Student: The target is an LSM domain-containing protein from Cytophagales: MGKRLIRIRATELLNNWTSETANRLINAEVNVVFLDGRTLHGRLLNVQNFELSVRDNVGHGHLVPIQTVDEVILDEKAPF

The starting nanobody, numbered sequentially, is: QVQLVESGGGSVQAGGSLRLSCAASGNINGNWVFGWFRQGPGKEREGVASIWLRDGRTYYTDSVKGRFTISQDNAKNTIYLQMNSLKPEDTAMYFCAGSEIRPNGGIYTIEKTYWGRGTQVTVSS

Computed backbone of the complex, before any changes:
């Protein structure tokens, strides 16, 4: 289970943002985990200027301030 | 409606310090995130520092970490950026931005972002 899910803390997302990180995360399906444990599932469109831009599964866009985020989990599709 | 006015910019030699202020007119509270952004000549605007007013949580871009400090004064409705050990590459127009966070459907999203008009910082070698 954990090997299929890649967890990136909010601080790591800001501090280690590289072209490799962007290629891995941009347009990927993710779970954004907020500090209170709630989650937003969607496609990560951008991480810029202390904000995440996420499109949910019904097509609604969300701007999420990084301060409210605990971690971003890369939702790699499991074959099962 | 919120209006943001930056002040404190100016010219300083490398190694110097400046303190920027962002005065907010209007109702702000813990549901707001404030940030300082900058735009250098020929460059895109980039985030410098950010603070969530609820708990004071801050983030900094790597190039300013350890040199710049964002802070708030709730009594004055003002956000500060203390800029120490300034370098010529810090030269830019600095903008304050404030975003109201709406807990909508159990998630935290930005409803609207307000921007100030900017204050110029010039650092000479």

Tutor: All structures and binding changes here are computed, and none is confirmed by measurement.

Student: The first step is I110V in the binder's CDR3. I110 rests against target E51, L63 and P65, sharing a backbone hydrogen bond with L63.

Tutor: Predicted binding is unchanged, so the starting design remains the parent. Valine keeps the backbone bond and P65 contact, suggesting that the packing on E51 is dispensable.

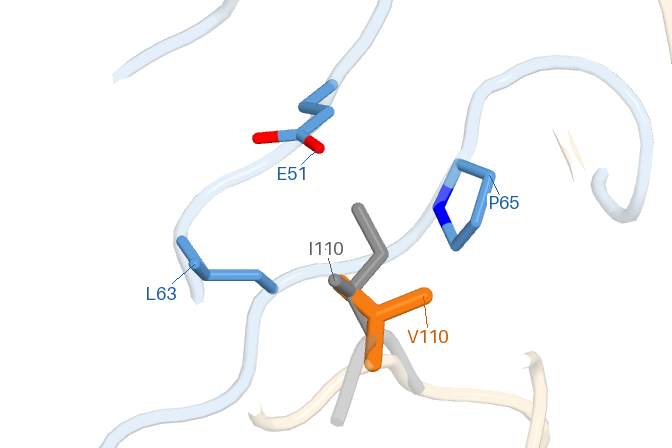
I110V beside target E51, L63 and P65, with the old side chain gray, the new one orange and target residues blue. Each close-up shows one of several predicted models, with close polar atoms joined by dashes; only those that persist from model to model count as bonds in the text.

Student: What about T109E? The threonine lies against target H62.

Tutor: The modelled interaction gets stronger, and this becomes the parent. Glutamate keeps that contact and adds a hydrogen bond to H62, while binder G105's backbone bonds to target R38. A longer acceptor probably reaches the histidine more easily.

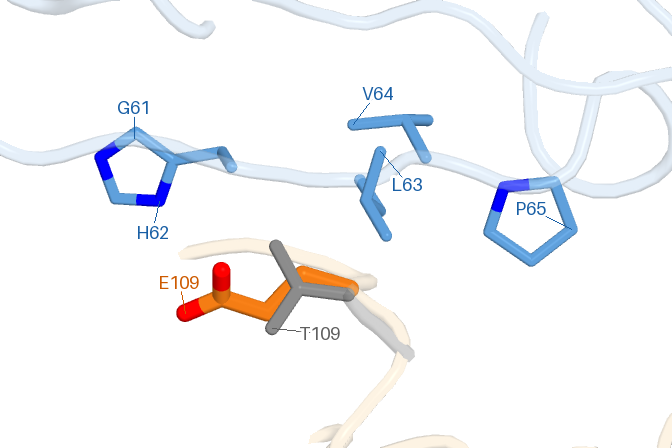
T109E with target residues G61 through P65.

Student: Next is S50R in CDR2. The serine touches target F50 and hydrogen-bonds to Q67.

Tutor: This is predicted to impair binding, so S50 stays. Arginine reaches target A10, L14 and Q67 and bonds to the backbone of I66, Q67 and V69, but the binder sits differently. The original arrangement probably lacks room for it.

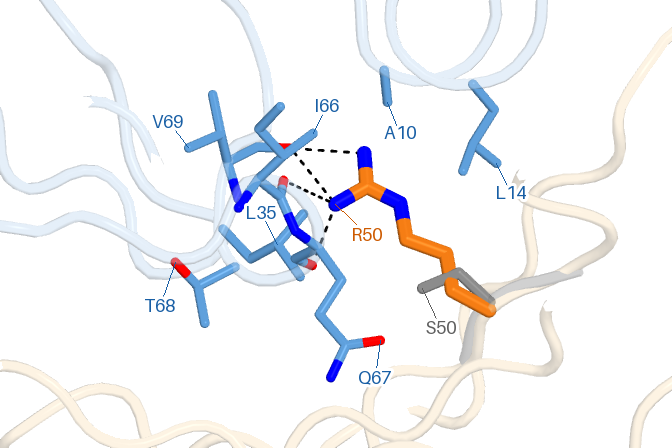
S50R near target A10, L14 and Q67, with the old binder laid onto the new pose.

Student: And V33F in CDR1, where valine contacts target P65?

Tutor: Predicted binding is reduced, and the parent stands. The ring covers target P65, Q67 and T68, but the backbone hydrogen bonds from binder S50 to Q67 and G105 to R38 disappear. Its bulk may nudge neighbors out of place.

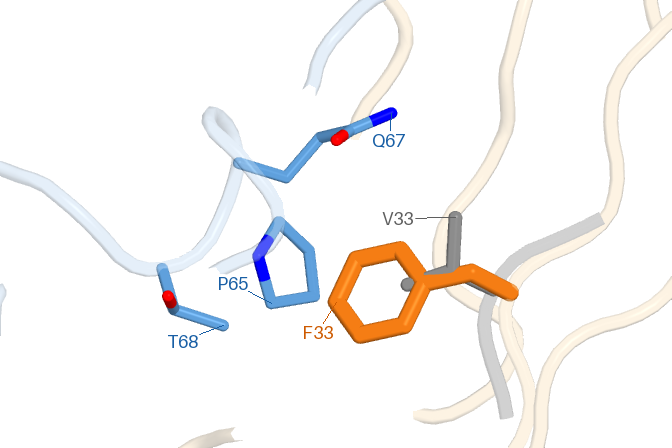
V33F with target P65, Q67 and T68.

Student: How does R57Q/E109S fare? R57 lies against target L35 and Q67 and bonds to Q67's backbone, while E109 bonds to H62.

Tutor: The pair is predicted to bind more weakly and is dropped. Glutamine retains only the packing on Q67, and serine just grazes H62 and L63. Both shorter side chains lose a hydrogen bond, so either could be responsible.

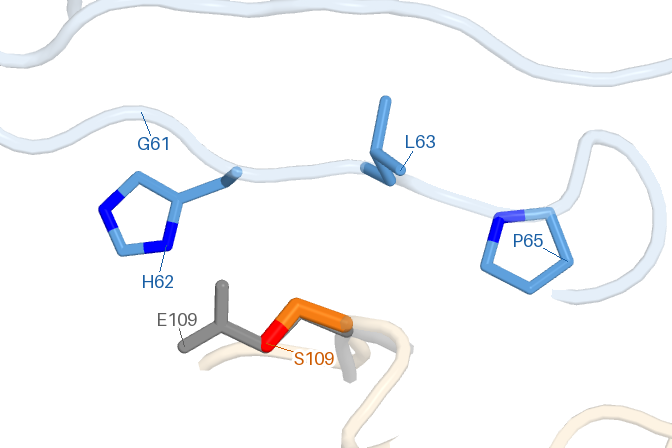
E109S with target G61, H62, L63 and P65.

Student: Then W52Y/I110K? W52 leans on target Q67 and T68, and I110 touches E51, L63 and P65.

Tutor: The modelled interaction gets weaker, so neither is kept. Tyrosine holds the same partners, and lysine forms a salt bridge with E51 but loses the backbone bond to L63. That may be a poor trade, though the smaller ring at 52 could also contribute.

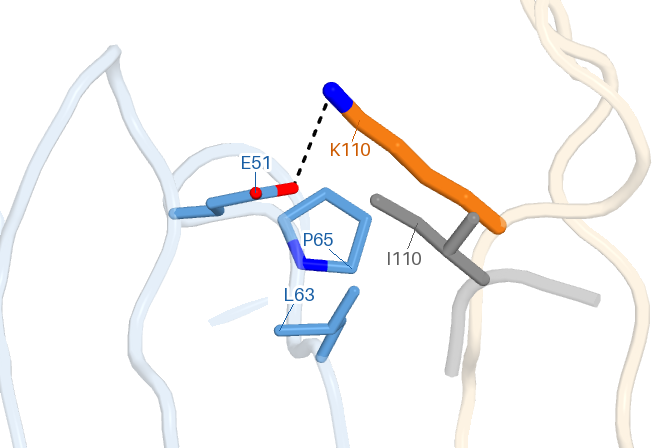
I110K with target E51, L63 and P65.

Student: What does I107W do? The isoleucine nestles against target F34, L40 and H62.

Tutor: It leaves predicted binding about the same, and I107 stays. Tryptophan keeps those partners and also reaches target T39, bonding to its backbone. The site seems to accept bulk without rewarding it.

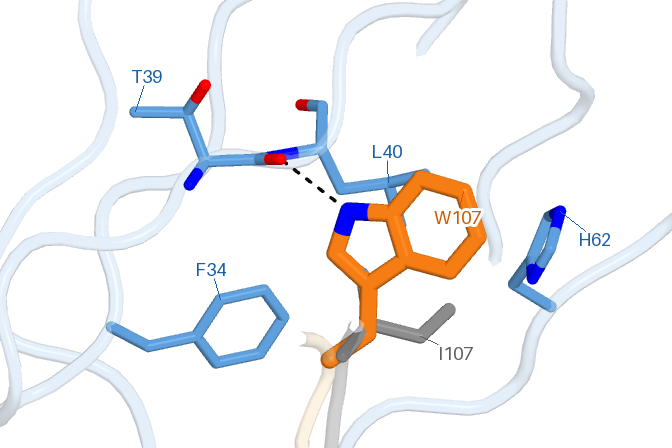
I107W with target F34, T39, L40 and H62.

Student: Now Y108F. The tyrosine contacts target F34, D36 and T68 and hydrogen-bonds to D36.

Tutor: This change is predicted to boost binding and joins E109 in the parent. The ring keeps all three contacts without the hydrogen bond, and binder W52 gains target L35. Perhaps the hydroxyl's bond does not repay the cost of shedding water here.

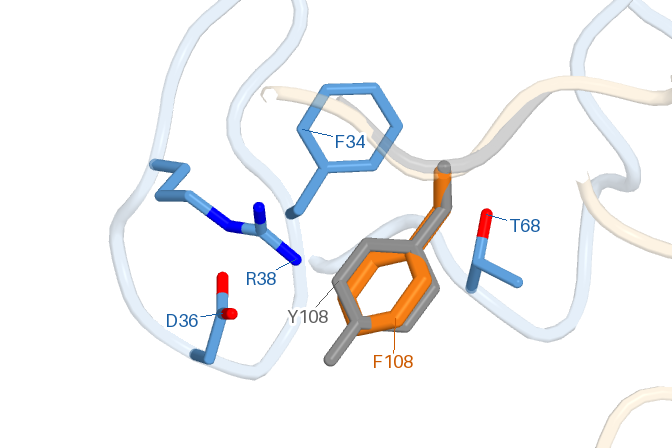
Y108F with target F34, D36, R38 and T68.

Student: What about P103L/F108Y? P103 has no lasting target contact, and F108 sits against F34, D36 and T68.

Tutor: Predicted binding is improved, making this the new parent. Leucine settles against target R38, and the restored tyrosine also touches R38 and bonds to D36 again. This design differs from the earlier T109E parent only by P103L, so leucine appears helpful, perhaps by covering the nonpolar stem of R38. Whether tyrosine or phenylalanine is the better companion for it remains open.

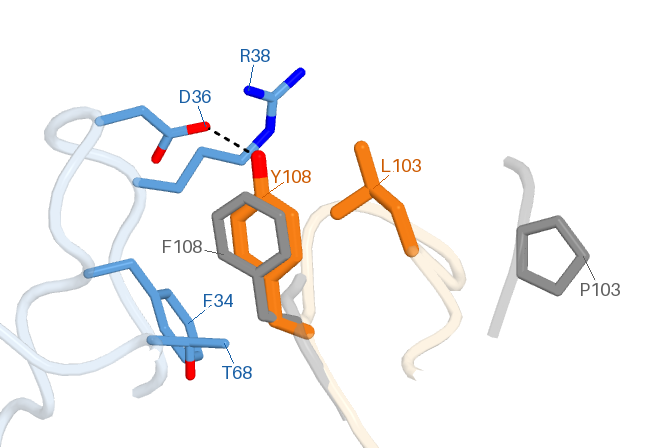
P103L/F108Y with target F34, D36, R38 and T68.

Student: Next comes V33D/I101Y. V33 now only brushes target P65 and Q67, while I101 rests on P65 and T68.

Tutor: Predicted binding is greatly reduced, and the pair is discarded. No reliable bound arrangement emerges, so there are no contacts to interpret. A charge and a large ring may both fit poorly beside P65, but their effects cannot be separated.

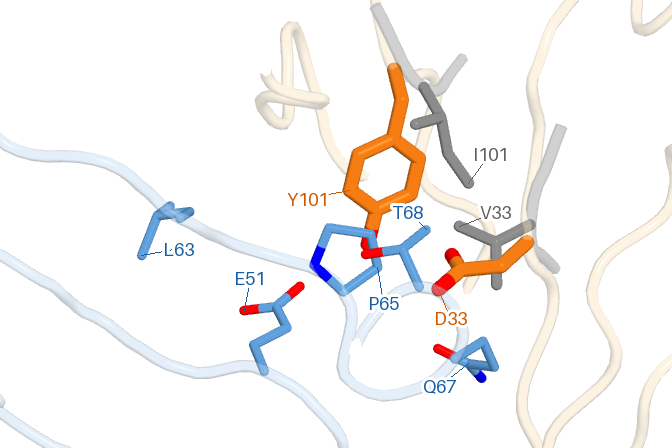
V33D/I101Y near target P65, Q67 and T68.

Student: And S99R? That CDR3 serine makes no consistent contact with the target.

Tutor: The modelled interaction gets much weaker, so S99 remains. Arginine scarcely reaches target P65, while binder I101 loses T68 and E109 loses its packing on H62. A long, charged side chain may disturb how the loop sits.

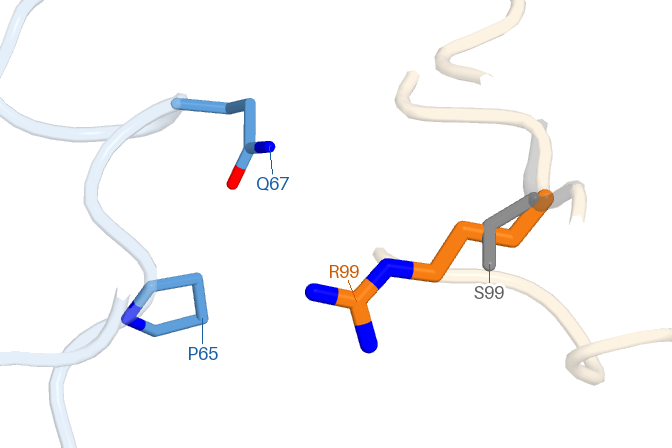
S99R near target P65 and Q67, with the old binder laid onto the new pose.

Student: How about I101V, trimming the residue against target P65 and T68?

Tutor: Predicted binding holds steady, as does the parent. Valine keeps P65 and lets go of T68, which suggests the latter contact adds little.

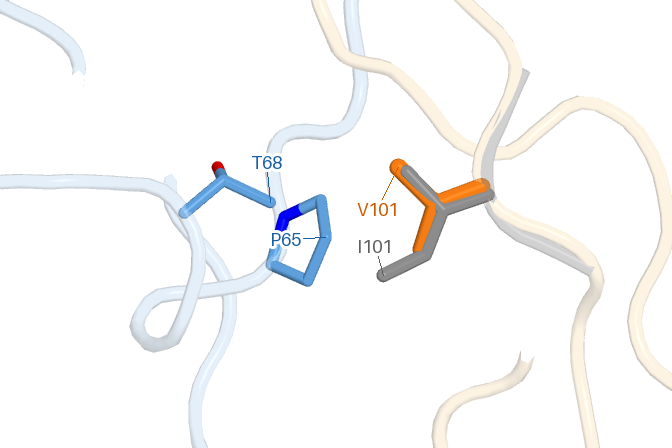
I101V with target P65 and T68.

Student: What happens with W52Y/S99R? W52 contacts target Q67 and T68, and S99 has no regular partner.

Tutor: The pair is predicted to diminish binding sharply and is left behind. The model finds no dependable placement for the binder. S99R alone carries a large predicted penalty, so this says little about tyrosine at 52.

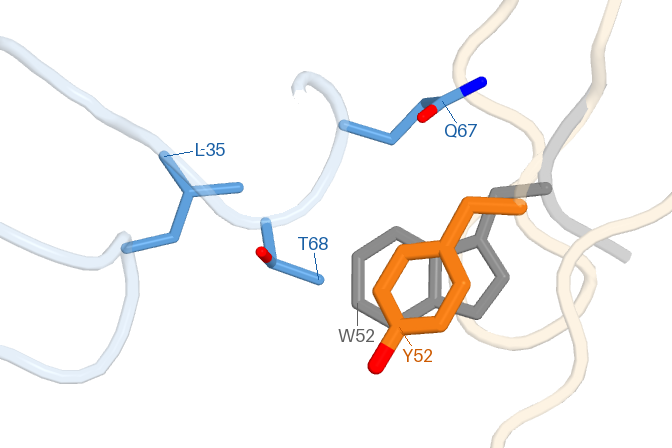
W52Y with target L35, Q67 and T68.

Student: And S99R/I107V? S99 again lacks a partner, while I107 now touches target L40 and H62.

Tutor: This variant is predicted to bind far more weakly, and the parent stays. How it would dock is uncertain, and arginine at 99 could again account for the loss.

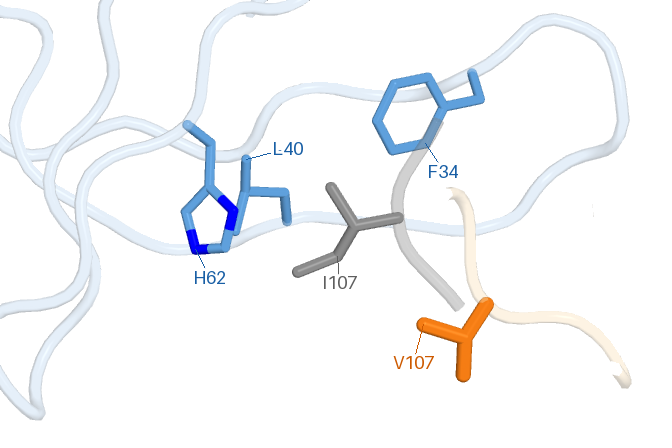
I107V near target F34, L40 and H62, with the variant laid onto the earlier design's pose.

Student: Then what does I107V do alone, against the same target L40 and H62?

Tutor: Predicted binding is essentially unchanged, and the parent keeps isoleucine. Valine reaches both residues, which supports S99R as the cause of the previous step's loss.

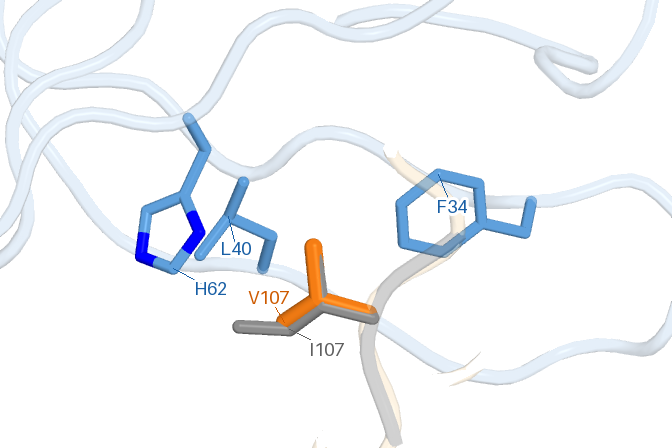
I107V with target F34, L40 and H62.

Student: What about Y108W/E109M? Y108 touches target F34, D36, R38 and T68 and bonds to D36, while E109 bonds to H62.

Tutor: This is predicted to impair binding severely, so neither change is adopted. Tryptophan keeps the D36 bond but loses R38, and methionine only skims H62, L63 and P65. Losing the H62 bond may matter, as with E109S, but neither replacement at 109 appears alone.

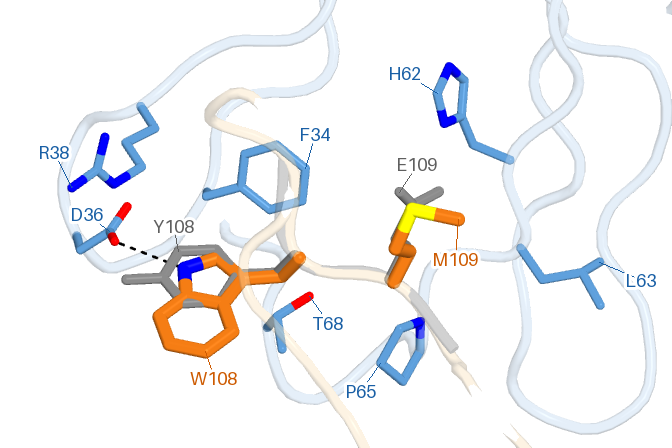
Y108W/E109M with target D36, R38, H62 and their neighbors.

Student: Which design comes out best overall?

Tutor: The parent carrying P103L/T109E, with tyrosine back at 108. It is predicted to bind far more tightly than the start, with a confidently modelled interface: QVQLVESGGGSVQAGGSLRLSCAASGNINGNWVFGWFRQGPGKEREGVASIWLRDGRTYYTDSVKGRFTISQDNAKNTIYLQMNSLKPEDTAMYFCAGSEIRLNGGIYEIEKTYWGRGTQVTVSS

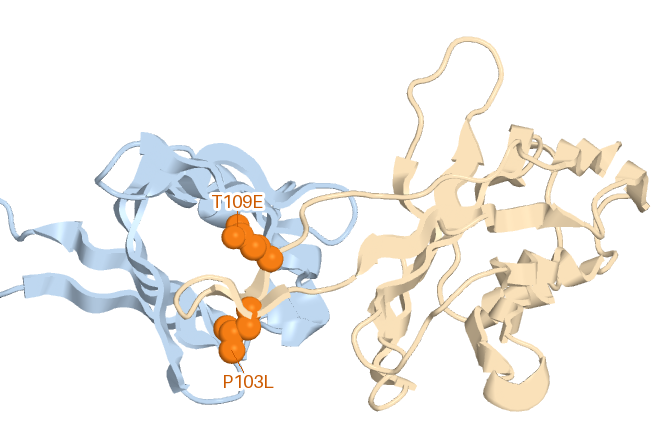
The final complex, with the target pale blue, the binder pale orange and side chains that differ from the start as orange spheres.

Student: So what does this target want from a binder?

Tutor: In CDR3, the predictions favor glutamate at 109 to bond with target H62, leucine at 103 against R38, and phenylalanine or tyrosine at 108 over F34, D36 and T68. Compact hydrophobic residues suit 101 and 110 beside target P65, with 110's backbone paired to L63. Position 107 accepts valine, isoleucine or tryptophan against target L40 and H62.

In CDR2, they favor a small S50, with W52 and R57 retained around target Q67. Binder Y59 covers target T11, L14, F50, I66 and Q67, while framework F37 and G47 meet N49 and K65 bonds to N15, though these positions are never varied.

The predictions argue against arginine at 50, phenylalanine at 33 and especially arginine at 99. The pairs V33D/I101Y, R57Q/E109S, W52Y/I110K and Y108W/E109M are also disfavored. Added contacts seem to help only when the existing fit survives.